Side-chain replacements in a minibinder against ArdA

The target is the antirestriction protein ArdA from Megamonas, possibly a single domain of it.

Target sequence: MTTTNNIYVNIYLTNLGKYTEGYLIGKWITLSTAINWKEELESIDVKDGTDYEEFFITDFESNANIKVNEYMSISELEEMAEKIEELNNTTDIDIFKAILTCASDFDEAYNVAINGDYIYYSDVNDETDLGHALVDEGFFKDNITDEKIKMYLDYESIGRDYMINVNGSFSDNGFIALY

Starting binder, a 66-residue minibinder: MLEEALEIVEEMEEEFTEAFNRMLEEFKGSLSPSEFRQVFRIGRRIQKVFHQVKEELREMIEEEEQ

All structures and binding effects here are computed rather than measured, and they may be mistaken.

The first mutant is K28R. Per the model, binding moves neither up nor down relative to the template, meaning the best design so far, here the starting binder. K28, in a binder loop, only grazes target E21 and Y23. Arginine adds a hydrogen bond to the backbone of E21, but with no evident benefit, so lysine stays.

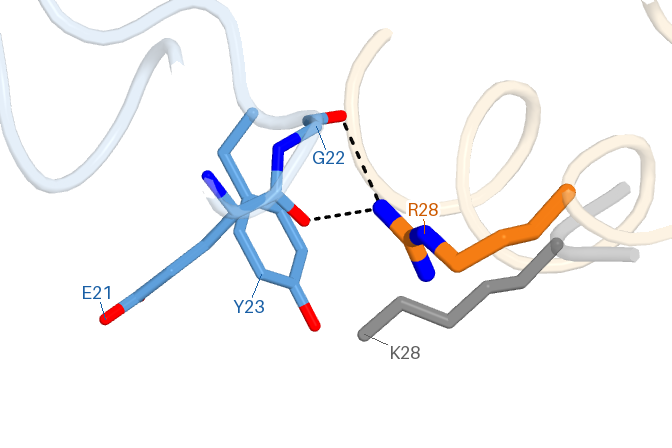
K28R beside target E21, G22 and Y23, with the old side chain in gray, the new one in orange and target residues in blue. Only one of the repeated predictions is pictured each time, with dashes for its possible hydrogen bonds; the description keeps to bonds found in a majority of the models.

The F40L mutant's affinity probably stays level with the template's. F40, on the binder's second helix, rests against target Y19, G22, Y23 and L24. Leucine keeps only Y19 and L24, which suggests that these two hydrophobic contacts supply most of what the position offers. F40 is retained.

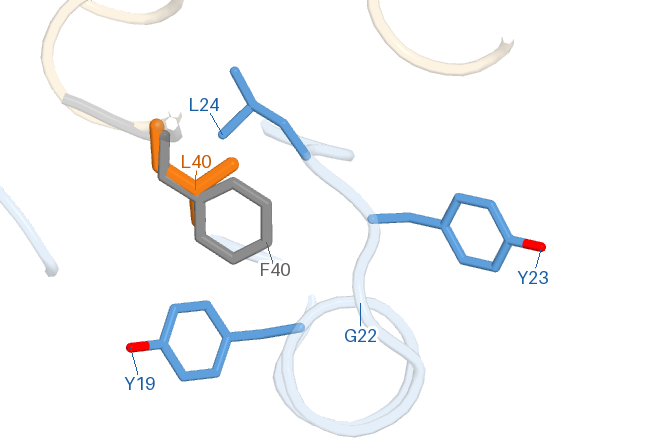
F40L with target Y19, G22, Y23 and L24.

With F20H, the binder is predicted to associate far less readily than the template. Position 20, on the first helix, touches target L24 with either ring, so the contacts alone don't explain the drop. Histidine is smaller and more polar than phenylalanine, and may be a poor partner for a leucine or pack less well within the binder.

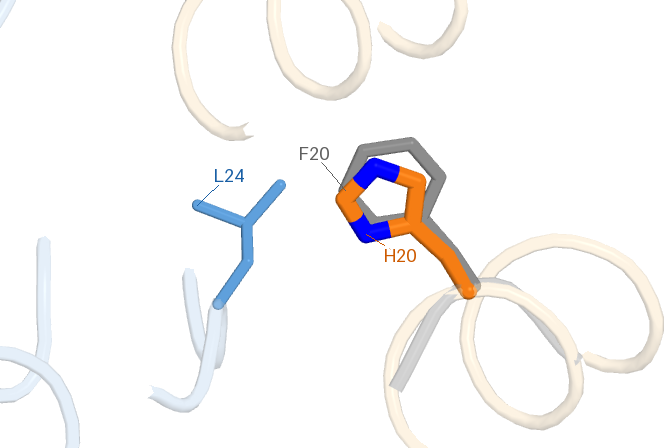
F20H next to target L24.

The L24A mutant performs far worse than the template in the prediction. The binder's L24, also on the first helix, lies against the ring of target Y23, whereas alanine just brushes target G22. A lone methyl group is presumably too short to cover the tyrosine.

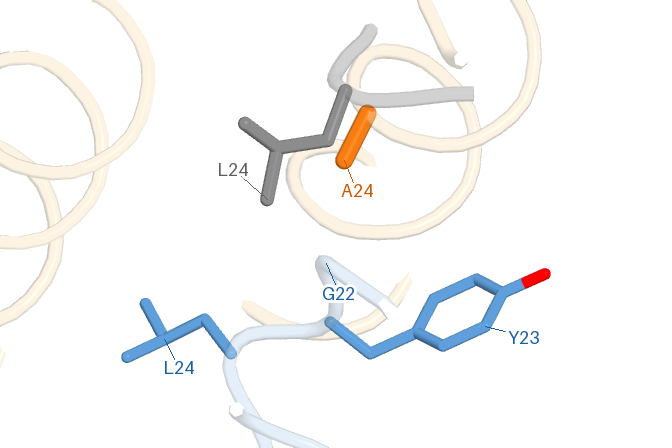
Binder replacement L24A with target G22, Y23 and L24.

Bearing N21L, the binder is expected to hold the target much less strongly. N21, on the first helix, sits against target Y23 and hydrogen bonds to the backbone of target L24. Leucine is similar in size, but its side chain cannot make that bond. The mutant has no reliably modelled position on the target, so its contacts can't be read, though losing a polar anchor is a plausible cause.

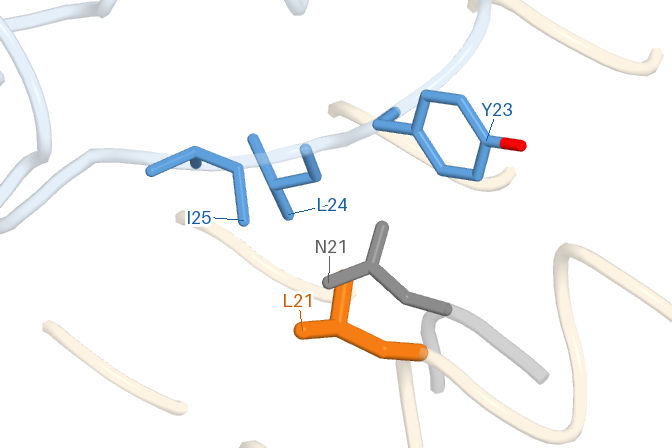
N21L with target Y23, L24 and I25.

For H51F, modelled binding moves upward from the template. H51, on the second helix, leans on target W28 and I29 and hydrogen bonds to T30. Phenylalanine gives up that bond, keeps both hydrophobic neighbors and also reaches target N10. This patch of strand seems to value a broad nonpolar ring more than the hydrogen bond. H51F is carried forward in the new template.

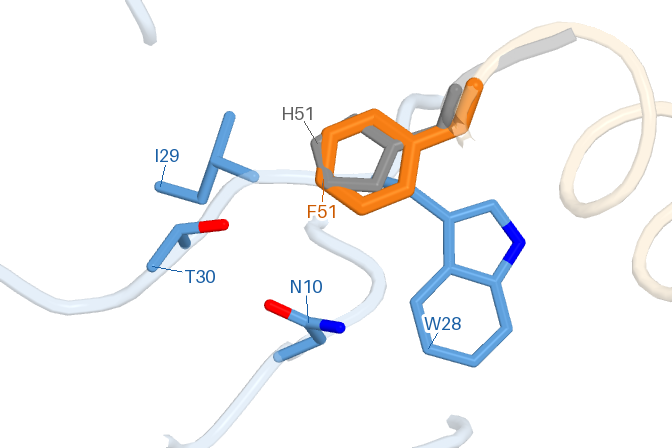
H51F with target N10, W28, I29 and T30.

Adding K48Y probably raises affinity above that of the H51F template. K48, one helical turn from F51, lies on target W28 and forms a salt bridge with E61. Tyrosine loses the bridge but packs against N10, W28 and E61, and hydrogen bonds to N10. A flat ring with a polar tip likely suits this mixed surface better than a flexible charged chain.

Contacts shift elsewhere too. Binder N21 and L24 now press on target L24, and binder F36 meets Y19, while binder F40 leaves G22 and R44 leaves target L24. The template becomes H51F/K48Y.

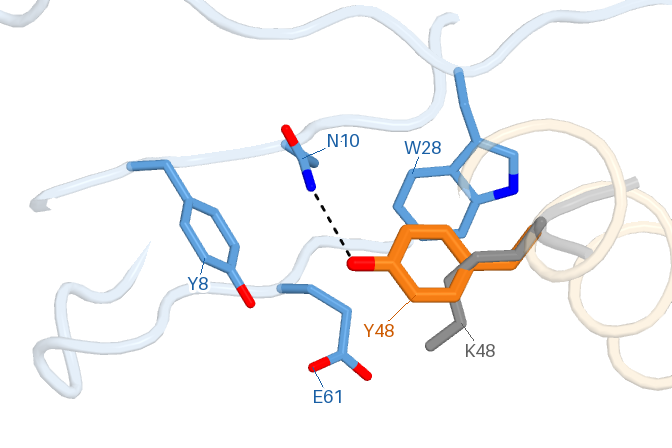
K48Y with target Y8, N10, W28 and E61.

The F40I mutant is predicted to associate about as readily as the template. In this background, F40 spreads over target Y12, T14, Y19, Y23, L24 and T58, and isoleucine retains just Y19 and L24. Binder R44 gains a hydrogen bond to T58, while some other contacts lapse, including binder K28's bond to Y23. Leucine kept the same two partners, strengthening the inference that a medium-sized hydrophobe is enough here. The template keeps F40.

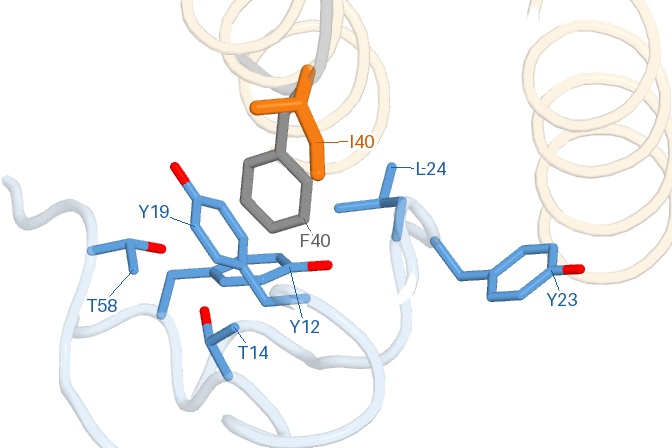
F40I with target Y12, T14, Y19, Y23, L24 and T58.

R45A performs on par with the template in the model. R45, on the second helix, packs against target W28 and E61 and forms salt bridges with D59 and E61, whereas alanine makes no lasting contact. Those bridges apparently add little on balance, perhaps because charged groups pay to shed their water when they pair. With nothing gained, R45 stays.

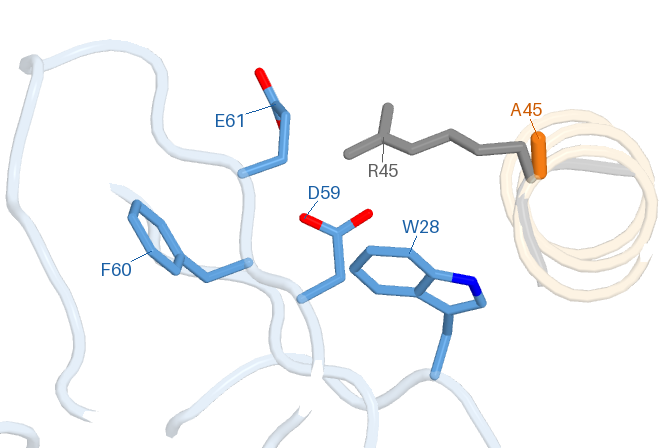
R45A with target W28, D59, F60 and E61.

Carrying F51T, the binder is predicted to bind much less strongly than the template. Threonine still touches target W28 but loses phenylalanine's contacts with N10 and I29. Elsewhere, binder K28 loses its hydrogen bond to Y23, and R45 loses its bridge to D59 and its packing on E61. Taken with the histidine comparison, this suggests that position 51 needs a large, nonpolar side chain to span the patch.

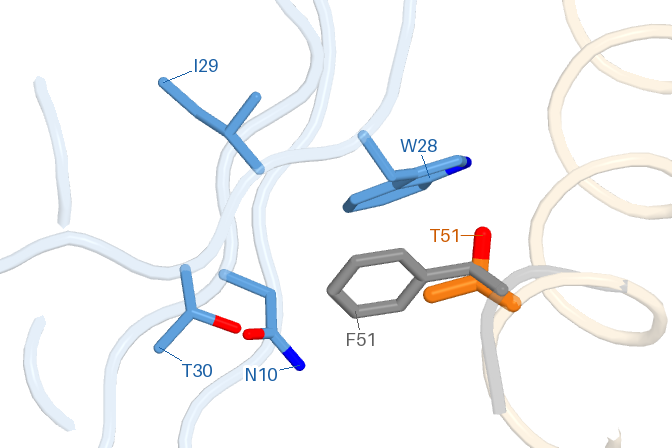
F51T with target N10, W28, I29 and T30.

After Y48E, computed binding moves downward from the template. Glutamate stays on target W28 but loses the hydrogen bond to N10 and puts a negative charge near target E61, where repulsion is likely. The contacts that arrived with tyrosine at binder N21, L24 and F36 also disappear. Tyrosine is favored over both charged residues tried here, plausibly because it alone connects N10, W28 and E61.

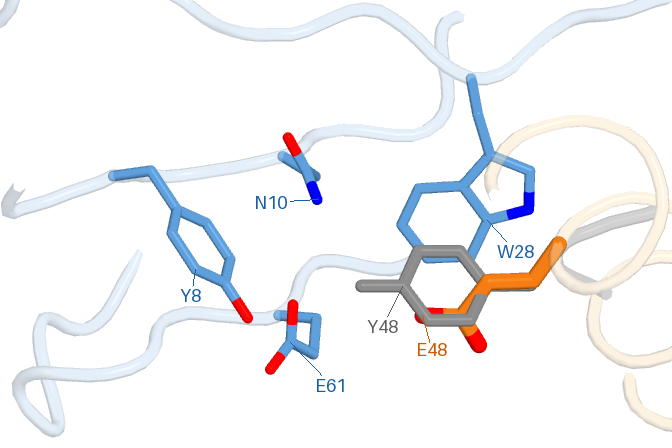
Y48E with target Y8, N10, W28 and E61.

The G43E mutant's affinity probably sinks below the template's. G43, on the second helix, hardly meets target L24, and glutamate packs directly against it. Meanwhile binder F20 and N21 both lose their packing on that leucine, and N21's hydrogen bond to its backbone breaks. New contacts from binder F40, R44 and R45 don't appear to compensate. Glycine may be leaving the room that target L24 needs to settle against the first helix.

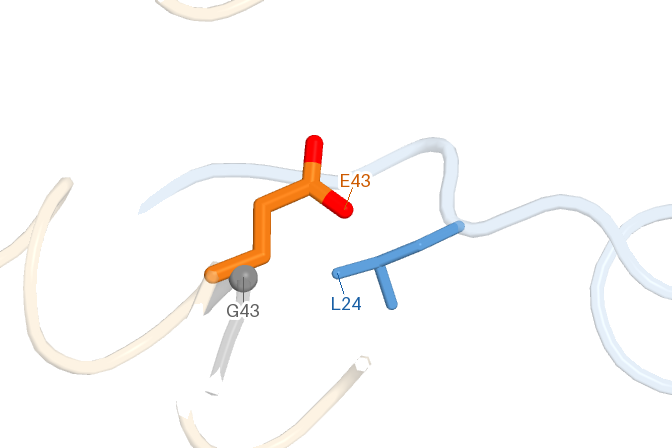
G43E next to target L24.

With E59R, the modelled binder associates as readily as the template. Binder E59, far along the second helix, only skims target M1, and arginine skims M1 and T2. Reversing the charge probably matters little because neither side chain really engages the target. E59 is kept.

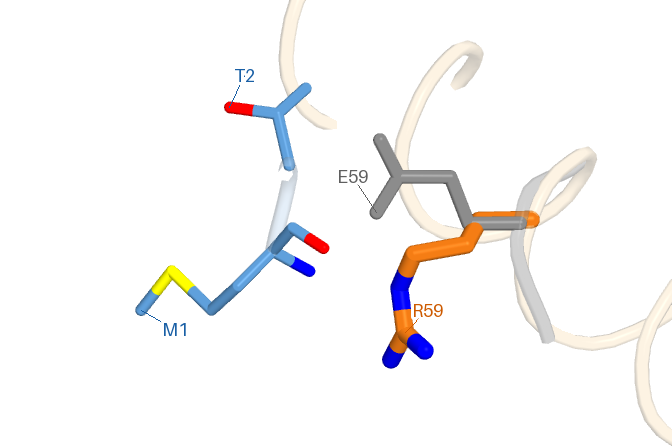
E59R near target M1 and T2.

In the prediction, L24K fares far worse than the template. The binder's leucine packs against target Y23 and L24. Lysine keeps Y23 and adds packing and a backbone hydrogen bond at G22, but loses target L24. Binder N21 also slips off that leucine, and F40 off Y12 and T14. Since both alanine and lysine cost heavily, the position seems to need bulk and nonpolar character together, and a new hydrogen bond is no substitute.

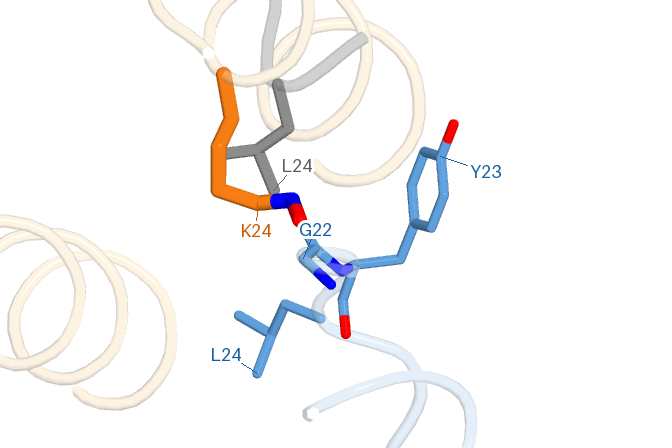
Binder replacement L24K with target G22, Y23 and L24.

Bearing R45K, the binder is expected to bind less strongly than the template. Lysine keeps the positive charge yet scarcely reaches target D59, giving up arginine's salt bridges and its packing on W28. That alone can't explain the result, because alanine gives up the same contacts at no apparent cost. Here binder L24 also loses target L24, and F36 loses Y19 and G22. That wider shift may matter, though why lysine would cause it is unclear.

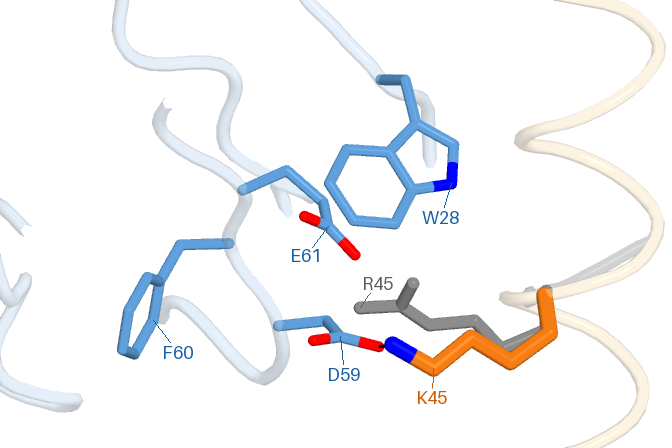
R45K with target W28, D59, F60 and E61.

The best design overall is H51F/K48Y. Its predicted binding is far better than the starting binder's, and its interface is modelled with confidence.

Final sequence: MLEEALEIVEEMEEEFTEAFNRMLEEFKGSLSPSEFRQVFRIGRRIQYVFFQVKEELREMIEEEEQ

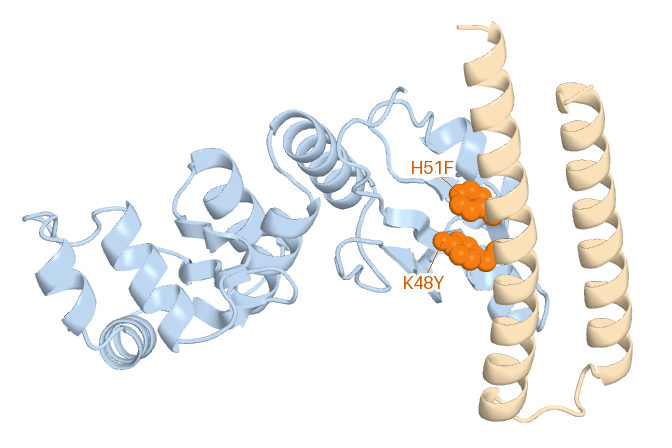
The whole final complex, with the target in pale blue, the binder in pale orange and the side chains changed from the start, Y48 and F51, as orange spheres.

The predictions favor a binder that covers two patches on ArdA. At the loop containing target Y23 and L24, they favor nonpolar bulk from binder F20 and L24, with N21 supplying a hydrogen bond to the target backbone. Glycine is preferred to glutamate at nearby position 43, while position 40 accepts phenylalanine, leucine or isoleucine. On the strands around target W28, they favor aromatic rings: phenylalanine at binder position 51, reaching N10 and I29, and tyrosine at 48, hydrogen bonding to N10. Binder E25, R44 and Q47 make polar contacts with target Y23, D59 and Y12 respectively, but were never replaced, so their importance is untested.

The computed results argue against shrinking or adding polarity at binder positions 20, 24 and 51, trading N21 for leucine, placing an acid at 43 or 48, or using lysine at 45. They leave room for arginine at 28 and 59 and alanine at 45. Across these mutants, the predictions reward well-fitted nonpolar packing and a few specific hydrogen bonds more than salt bridges.